Client: This site mixes a strand's backbone, hydrophobic side chains and charged groups, each needing a different partner when water is displaced. The target is the phage XkdN-like tail assembly chaperone (TAC), and the binder is a nanobody.

Target: MSKTEIIGQATPEQIQEWKGKNGGVIFKITVTDKEEKKHVCYLRKPRRKDISAASVAARVDQLKFNETLMRQCWLGGDPEIRTDDDLFLAASGQVADIVEVAEAELEKL

Starting binder: QLQLVESGGGLVQAGGSLRLSCTASGFTFKMGWFRQGPGKEREFVASILVPGGRTNYADSVKGRFTISRDNAKNTLYLQMNSLKSEDTAVYYCAAVREVVDLSSTDPESYDYWGKGTRVTVSS

Predicted structure:
């Protein structure tokens, strides 16, 4: 088994706490930097108000959508995913996936 | 407790097609197919996010396999075309309900597993 450095990984106890406070599911974003190190963060499922706030922010810049959503839904992990431009852009597709899941569930009503 | 039941495996000639199915007993956020060939470790084949539908494929199957899902029936499909002998394996359905690791193809990131269905590709 090879070891890969993982920055921002939560303990099992922290994951249980987050699940208990957030309806039983959480989302893990993993991005790999150019040195092959992995960076992780954890978001709760977005609520309608989180998507709305991100949509307002995005009127000026679409990258503000992801920045706002990650801030609103942030549980923990490596904060460089929000502040380092390369890591932030690498995470963008996964943030979009989380939004898509949340929007699909809202429409299921 | 989530149950996953695969079906559709069998014997097929190289170049042929086969469609696998997996019925889940409840809602899941992410489902996937893995396979294990003789003497090999279980490897990622494809995954799909539910309900959003985004898919991911192993390089070895891109363009030949298509993952899809019928959300109303909680049923996952794998359409396998242009089959090769190296596709011979036991295929496993897997699902995630608790920690959805969006980029992971590791088996350890999946919480629930079916018993598998065998696919044999003859030359």
């Amino acid at each position: 088994m090879s070891k890969t450095e993982i920055i921002g990984q939560a303990t099992p106890e922290q994951i249980q706490e987050w699940k208990g406070k957030n309806g039983g599911v959480i989302f893990k974003i993993t991005v790999t930097d150019k040195e092959e190190k992995k960076h992780v963060c954890y978001l709760r499922k977005p609520r309608r108000k989180d998507i709305s706030a991100a949509s307002v922010a995005a009127r000026v810049d679409q990258l503000k959508f992801n920045e706002t959503l990650m801030r609103q839904c942030w549980l923990g992990g490596d904060p460089e995913i929000r502040t380092d431009d390369d890591l932030f852009l690498a995470a963008s597709g996964q943030v979009a996936d989380i939004v898509e899941v949340a929007e699909a569930e809202l429409e299921k009503l | 407790q989530l149950q996953l039941v695969e079906s559709g495996g069998g014997l097929v000639q190289a170049g042929g097609s086969l469609r696998l199915s997996c019925t889940a007993s409840g809602f899941t956020f992410k489902m996937g197919w893995f396979r294990q060939g003789p003497g090999k470790e279980r490897e990622f084949v494809a995954s799909i996010l539910v309900p959003g539908g985004r898919t991911n494929y192993a390089d070895s199957v891109k363009g030949r396999f298509t993952i899809s899902r019928d959300n109303a029936k909680n049923t996952l499909y794998l359409q396998m075309n242009s089959l090769k002998s190296e596709d011979t394996a036991v295929y496993y359905c897997a699902a995630v309900r608790e920690v959805v690791d969006l980029s992971s193809t590791d088996p350890e990131s999946y919480d629930y597993w079916g018993k598998g269905t065998r696919v044999t590709v003859s030359s």

Consultant: The structures and binding outcomes here are all computed, and none is measured. Numbering runs sequentially along each chain, following no antibody scheme. Mutations are always in the binder.

Client: Binder Val100 hydrogen-bonds backbone to backbone with target Ile26 and Lys28 and rests against target Phe27. Pro51 meets target Ala104, and Arg97 grazes target Gly24 and Val25. Weaker or stronger with p.Pro51Asn, p.Arg97Gln and p.Val100Ser?

Consultant: Much weaker, in prediction. No reliable bound arrangement emerges. Making two nonpolar contacts polar may be responsible.

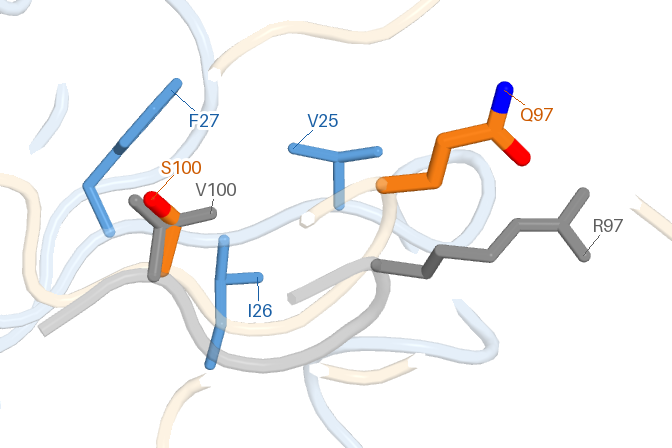
Mutations p.Val100Ser and p.Arg97Gln appear with old side chains gray, new ones orange, and target Val25, Ile26 and Phe27 blue. The close-ups each come from a single predicted structure, whose polar contacts are dashed; the description keeps to bonds found in a majority of the models.

Client: Val99 lies against target Ile26. Do p.Gly52Ser, p.Val99Leu and p.Val100Gly cost any binding?

Consultant: Yes, much predicted binding is lost. Leu99 still meets Ile26, and position 52 still skims target Glu100. Gly100 keeps the backbone bonds but has no side chain to cover target Phe27. Neighbouring bonds to target Lys28 disappear, perhaps because glycine slackens the loop.

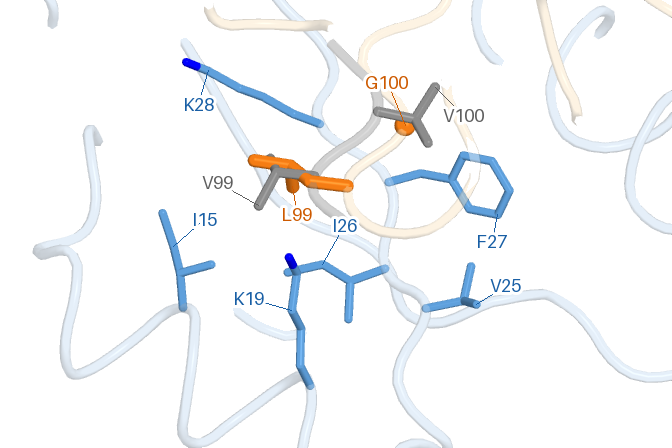
Mutations p.Val99Leu and p.Val100Gly appear with target Ile26, Phe27 and Lys28.

Client: Where does p.Val100Ile alone stand against the incumbent, our best design so far?

Consultant: Behind, as modelled. Ile100 keeps its backbone bonds and reaches target Val25, but binder Phe29 leaves target Phe27. Even one extra carbon may crowd this spot.

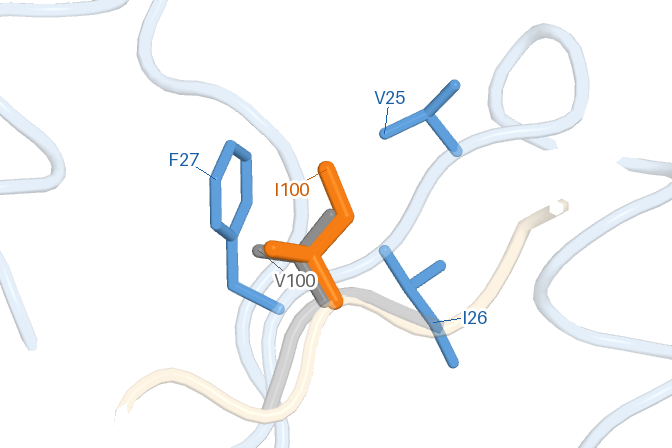
Mutation p.Val100Ile appears with target Val25, Ile26 and Phe27.

Client: Leu102 bonds to target Lys28's backbone and nestles against Gln94 and Ile98 on a target helix. With p.Val99Leu, p.Val100Ser and p.Leu102Gly, is binding tightened or loosened?

Consultant: Greatly loosened, by the look of the prediction, with no convincing complex. Stripping nonpolar bulk from positions 100 and 102 probably contributes.

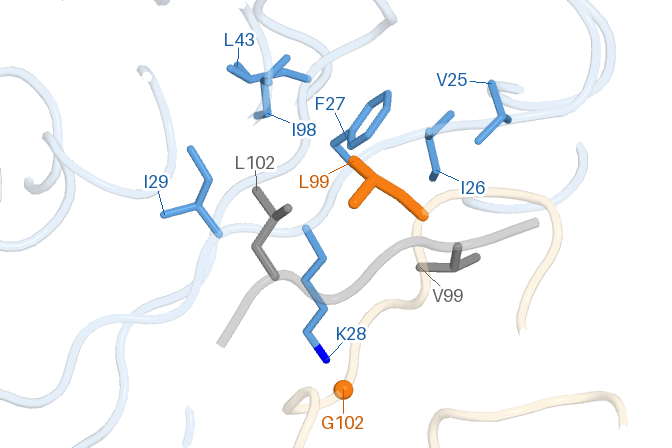
Mutations p.Val99Leu and p.Leu102Gly are overlaid on the incumbent's pose beside target Ile26, Lys28 and Ile98.

Client: Would a mutant with p.Val100Gly and p.Leu102Val lose grip?

Consultant: Yes, its expected grip loosens sharply, and its placement is uncertain. Both side chains shrink, plausibly underfilling the space between the target's strand and helix.

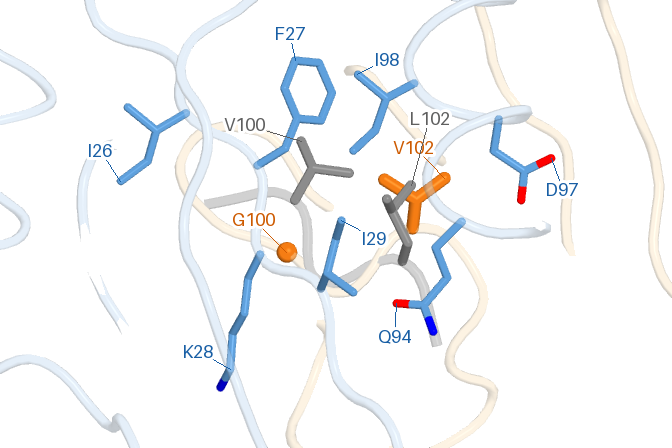
Mutations p.Leu102Val and p.Val100Gly appear with target Phe27, Gln94 and Ile98.

Client: Phe29 covers target Val25, Phe27, Val101 and Glu105. Weaker or stronger with p.Phe29Leu and p.Pro51Leu?

Consultant: Far weaker, computationally. Leu51 adds target Glu105 to its Ala104 contact, but Leu29 retains only Val25. Leucine may lack the ring's reach across this patch.

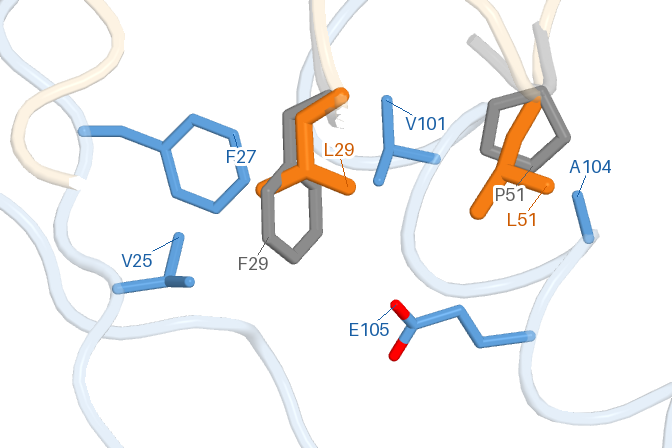
Mutations p.Phe29Leu and p.Pro51Leu appear with target Val25, Ala104 and Glu105.

Client: Ser103 brushes target Thr30 and Gln94. Do p.Pro51Gly, p.Val100Ser and p.Ser103Gly cost anything?

Consultant: Yes, predicted binding falls steeply. Gly51's backbone bonds to target Glu100, but Gly103 has no steady partner, and binder Glu98 and Ser100 lose their backbone bonds to the target strand. Added flexibility may undermine that pairing.

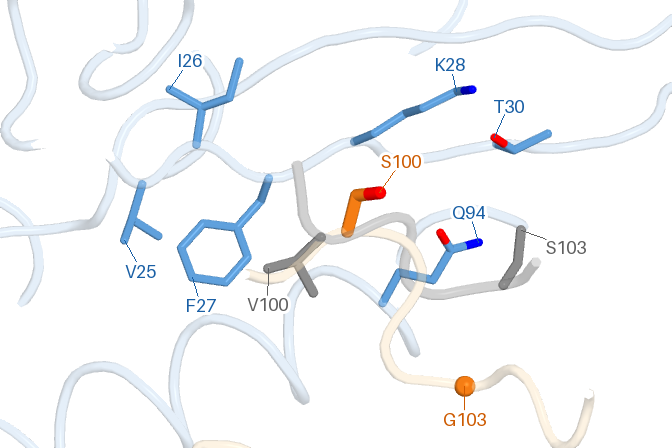
Mutations p.Val100Ser and p.Ser103Gly appear with target Ile26, Lys28 and Thr30.

Client: Where does the mutant with p.Val100Glu and p.Leu102Trp stand?

Consultant: Far behind the incumbent in prediction, without a dependable binding mode. A charge beside target Phe27 and a bulky ring beside target Ile98 could each fit badly.

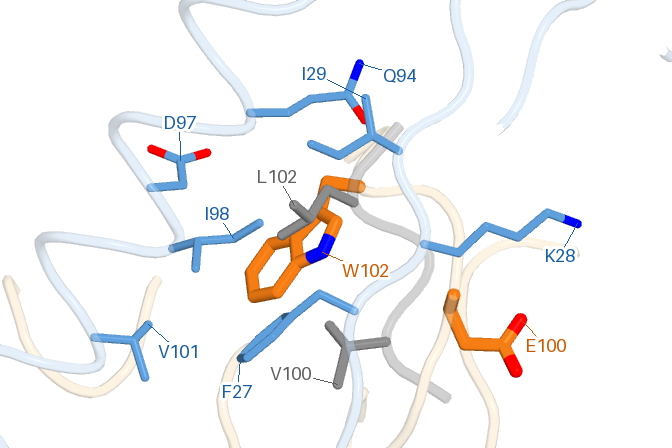
Mutations p.Leu102Trp and p.Val100Glu appear with target Phe27, Asp97 and Ile98.

Client: Asp101 forms a salt bridge with target Lys28. Does p.Asp101Thr tighten or loosen binding?

Consultant: It greatly loosens modelled binding, leaving no credible complex. Neutral threonine cannot make that bridge, so this lone mutation suggests the charge pair matters.

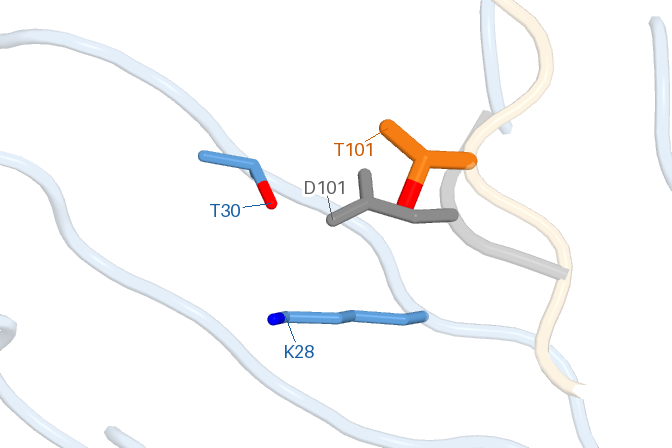
Mutation p.Asp101Thr appears with target Lys28 and Thr30.

Client: Would the binder lose grip with p.Phe29Pro and p.Asp101Arg?

Consultant: Yes, severely, in prediction, and no trustworthy placement results. Proline removes the aromatic surface, while arginine probably repels target Lys28.

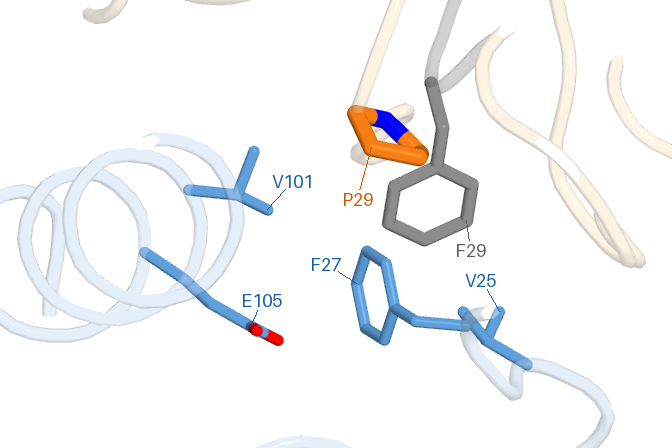
Mutation p.Phe29Pro appears with target Val25, Phe27, Val101 and Glu105.

Client: Weaker or stronger with p.Val100Ala and p.Leu102Tyr?

Consultant: Much weaker, as computed, with the contacts unresolved. Alanine may underfill one hydrophobic spot while tyrosine crowds the next.

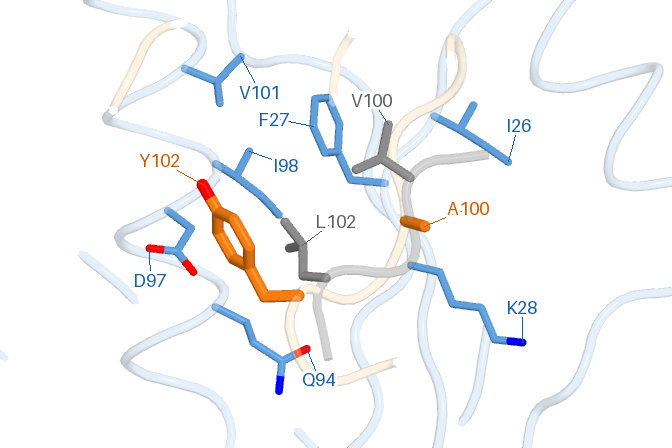
Mutations p.Leu102Tyr and p.Val100Ala are overlaid on the incumbent's pose beside target Phe27 and Ile98.

Client: Does pairing p.Val100Ala with p.Leu102Phe cost binding?

Consultant: Yes, the predicted loss is large. Phe102 touches target Phe27, Asp97, Ile98 and Val101, and binder Asp101 and Ser103 gain hydrogen bonds. However, target Lys28 loses its salt bridge and its backbone bond to position 102. The new contacts apparently cannot compensate.

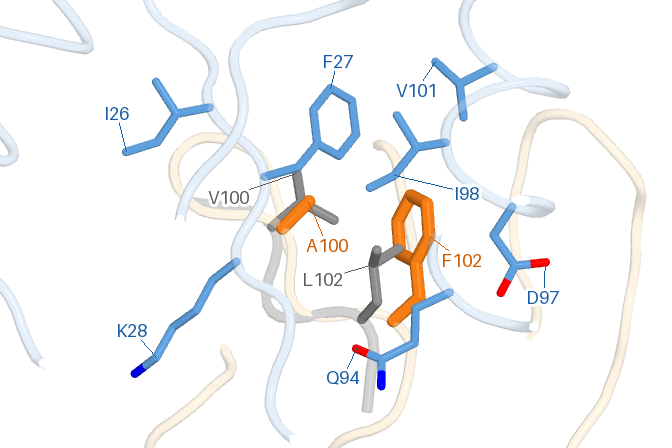
Mutations p.Leu102Phe and p.Val100Ala appear with target Phe27, Lys28 and Ile98.

Client: Where do p.Arg97Leu, p.Val100Leu and p.Asp101Gln put us?

Consultant: Far behind the incumbent, as modelled, with no clear docking. Glutamine lacks the charge to pair with target Lys28, and leucine may fit position 100 poorly.

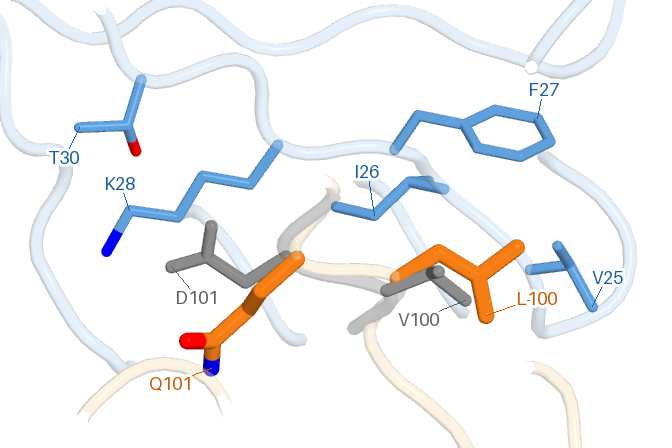
Mutations p.Val100Leu and p.Asp101Gln appear with target Phe27 and Lys28.

Client: Is binding tightened or loosened with p.Val100Leu, p.Leu102Asp and p.Ser103Pro?

Consultant: Greatly loosened, in prediction, and no reliable complex appears. Aspartate would bring charge against target Ile98, and proline may distort the loop.

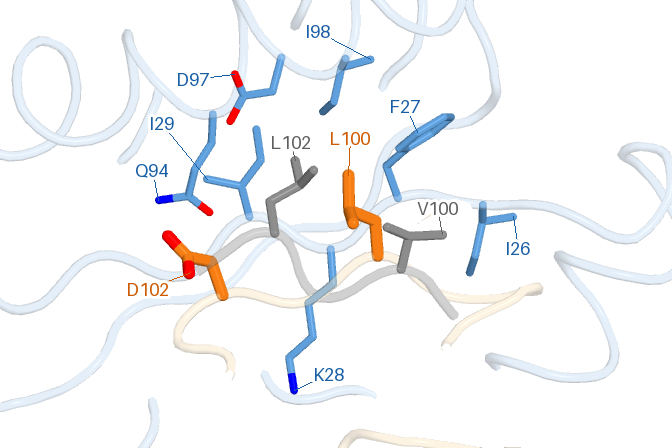
Mutations p.Val100Leu and p.Leu102Asp appear with target Phe27, Asp97 and Ile98.

Client: The binder's own Phe27 grazes target Glu105 and Lys108. Would it lose grip with p.Phe27Leu?

Consultant: No, its predicted grip tightens, making this mutant the incumbent. Leu27 has no steady target contact, binder Phe29 leaves target Phe27, and binder Val99 leaves target Ile26. The contacts do not explain the gain.

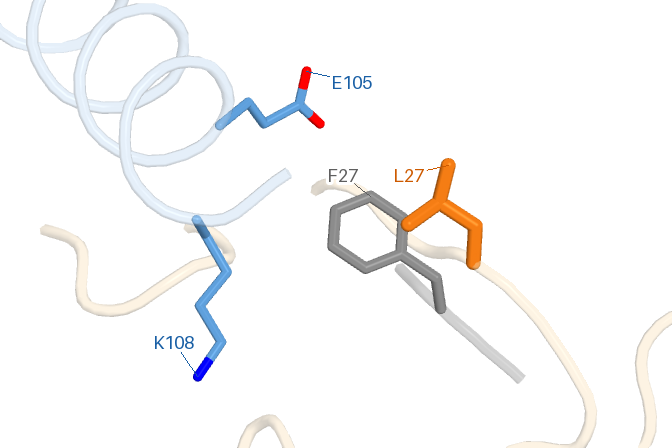
Mutation p.Phe27Leu appears with target Glu105 and Lys108.

Client: Phe29 now rests only on target Val25. Weaker or stronger with p.Leu27His and p.Phe29Tyr?

Consultant: Stronger, as computed, and both carry forward. His27 hydrogen-bonds to target Glu105. Tyr29 covers target Val25 and Val101 and hydrogen-bonds to target Lys45, while binder Val99 regains target Ile26. Rings bearing polar groups seem to suit this hydrophobic patch with charged edges, though neither mutation is isolated.

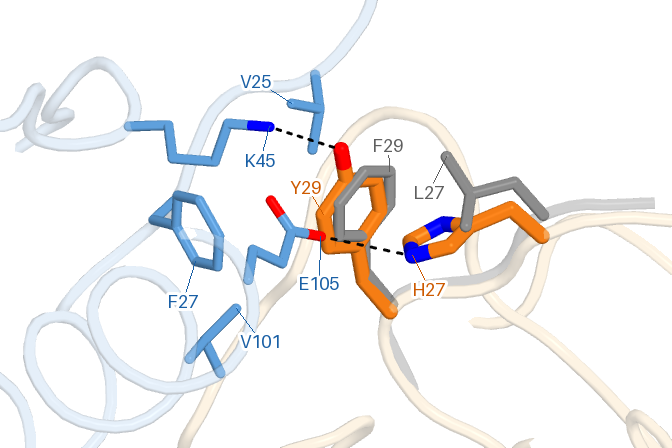
Mutations p.Phe29Tyr and p.Leu27His appear with target Val25, Lys45 and Glu105.

Client: Thr28 has no steady partner, Val99 meets target Ile26, and Leu102 meets target Lys28, Gln94 and Ile98. Do p.Thr28Ser, p.Val99Ile and p.Leu102Ile cost anything?

Consultant: No, predicted binding improves, and all three join the incumbent. Ser28 stays free, Ile99 shifts to target Ile15 and Lys28, and Ile102 preserves leucine's contacts. His27 loses its bond to target Glu105, but Tyr29 settles against target Lys45 and Glu105, and Leu49 reaches target Val101. Isoleucine's preference for strand geometry may help, although the credit cannot be divided.

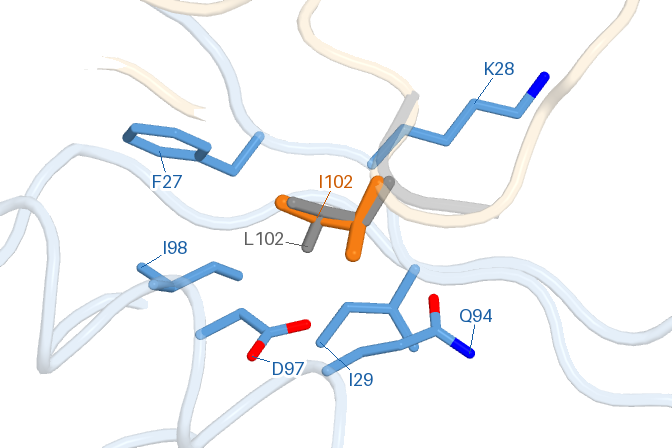
Mutation p.Leu102Ile appears with target Lys28, Gln94 and Ile98.

Client: Leu49 lies on target Asp97 and Val101, and Val100 now covers target Val25 and Phe27. Where does the mutant with p.Leu49Ala, p.Ile99Tyr and p.Val100Asn stand?

Consultant: Far behind the incumbent, in prediction, with no convincing placement. Lost helix contact, extra bulk and a polar group on a nonpolar patch could all contribute.

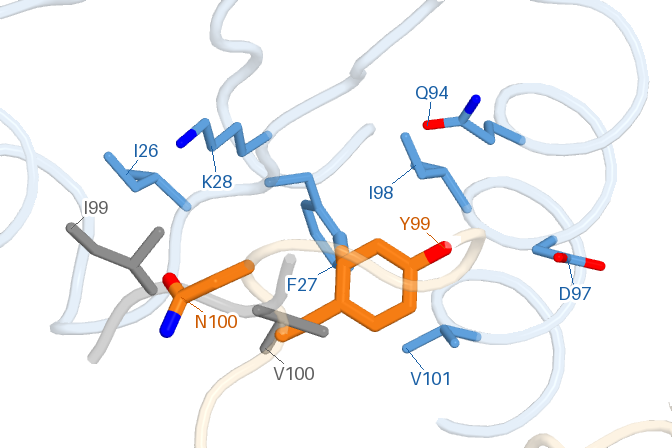
Mutations p.Val100Asn and p.Ile99Tyr appear with target Ile26, Phe27 and Lys28.

Client: Pro51 now touches target Ala104 and Glu105. Do p.Pro51Asn and p.Val100Ala tighten or loosen binding?

Consultant: They loosen it greatly, as modelled, leaving the complex uncertain. Both probably give up useful nonpolar contact.

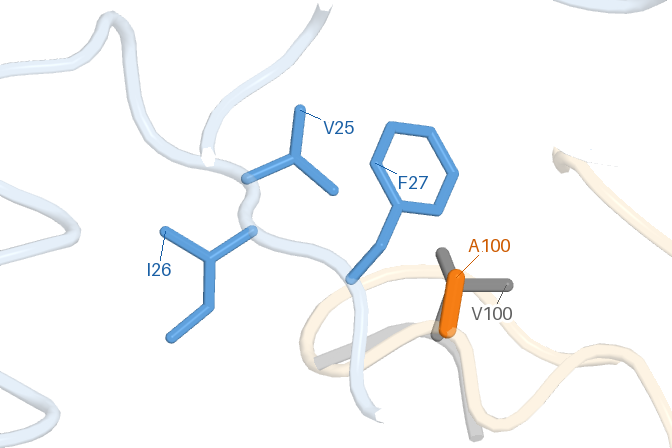
Mutation p.Val100Ala appears with target Val25, Ile26 and Phe27.

Client: Which design comes out best overall?

Consultant: The one carrying p.Phe27His, p.Thr28Ser, p.Phe29Tyr, p.Val99Ile and p.Leu102Ile. It is predicted to bind far better than the start, with a confidently modelled interface.

Final binder: QLQLVESGGGLVQAGGSLRLSCTASGHSYKMGWFRQGPGKEREFVASILVPGGRTNYADSVKGRFTISRDNAKNTLYLQMNSLKSEDTAVYYCAAVREIVDISSTDPESYDYWGKGTRVTVSS

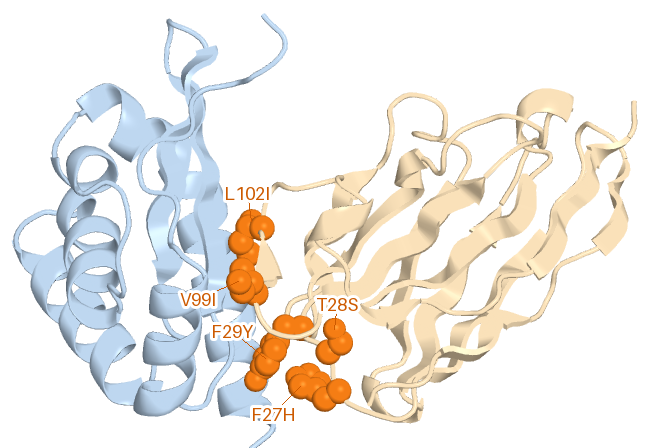
The whole final complex shows the target pale blue, the binder pale orange, and side chains changed from the start as orange spheres.

Client: What does this target want from a binder?

Consultant: The predictions favor a binder strand paired with the target's, through backbone bonds from Glu98, Val100 and Ile102 to target Ile26 and Lys28. Valine is preferred at binder position 100, where even isoleucine does worse, with medium aliphatic side chains at 99 and 102. Complementary charges surround this core: binder Asp101 with target Lys28, Glu98 with target Lys19, and Arg54 with target Asp97, though only the first is probed by mutation.

They also favor an aromatic ring at binder position 29, where tyrosine covers target Val25 and Val101 and hydrogen-bonds to target Lys45 and Glu105. Binder Leu49 and Pro51 supply nonpolar contact along the helix. The predictions argue against removing Asp101's charge and, on the evidence of combined mutations, against tiny, polar or bulky replacements at 100 and 102.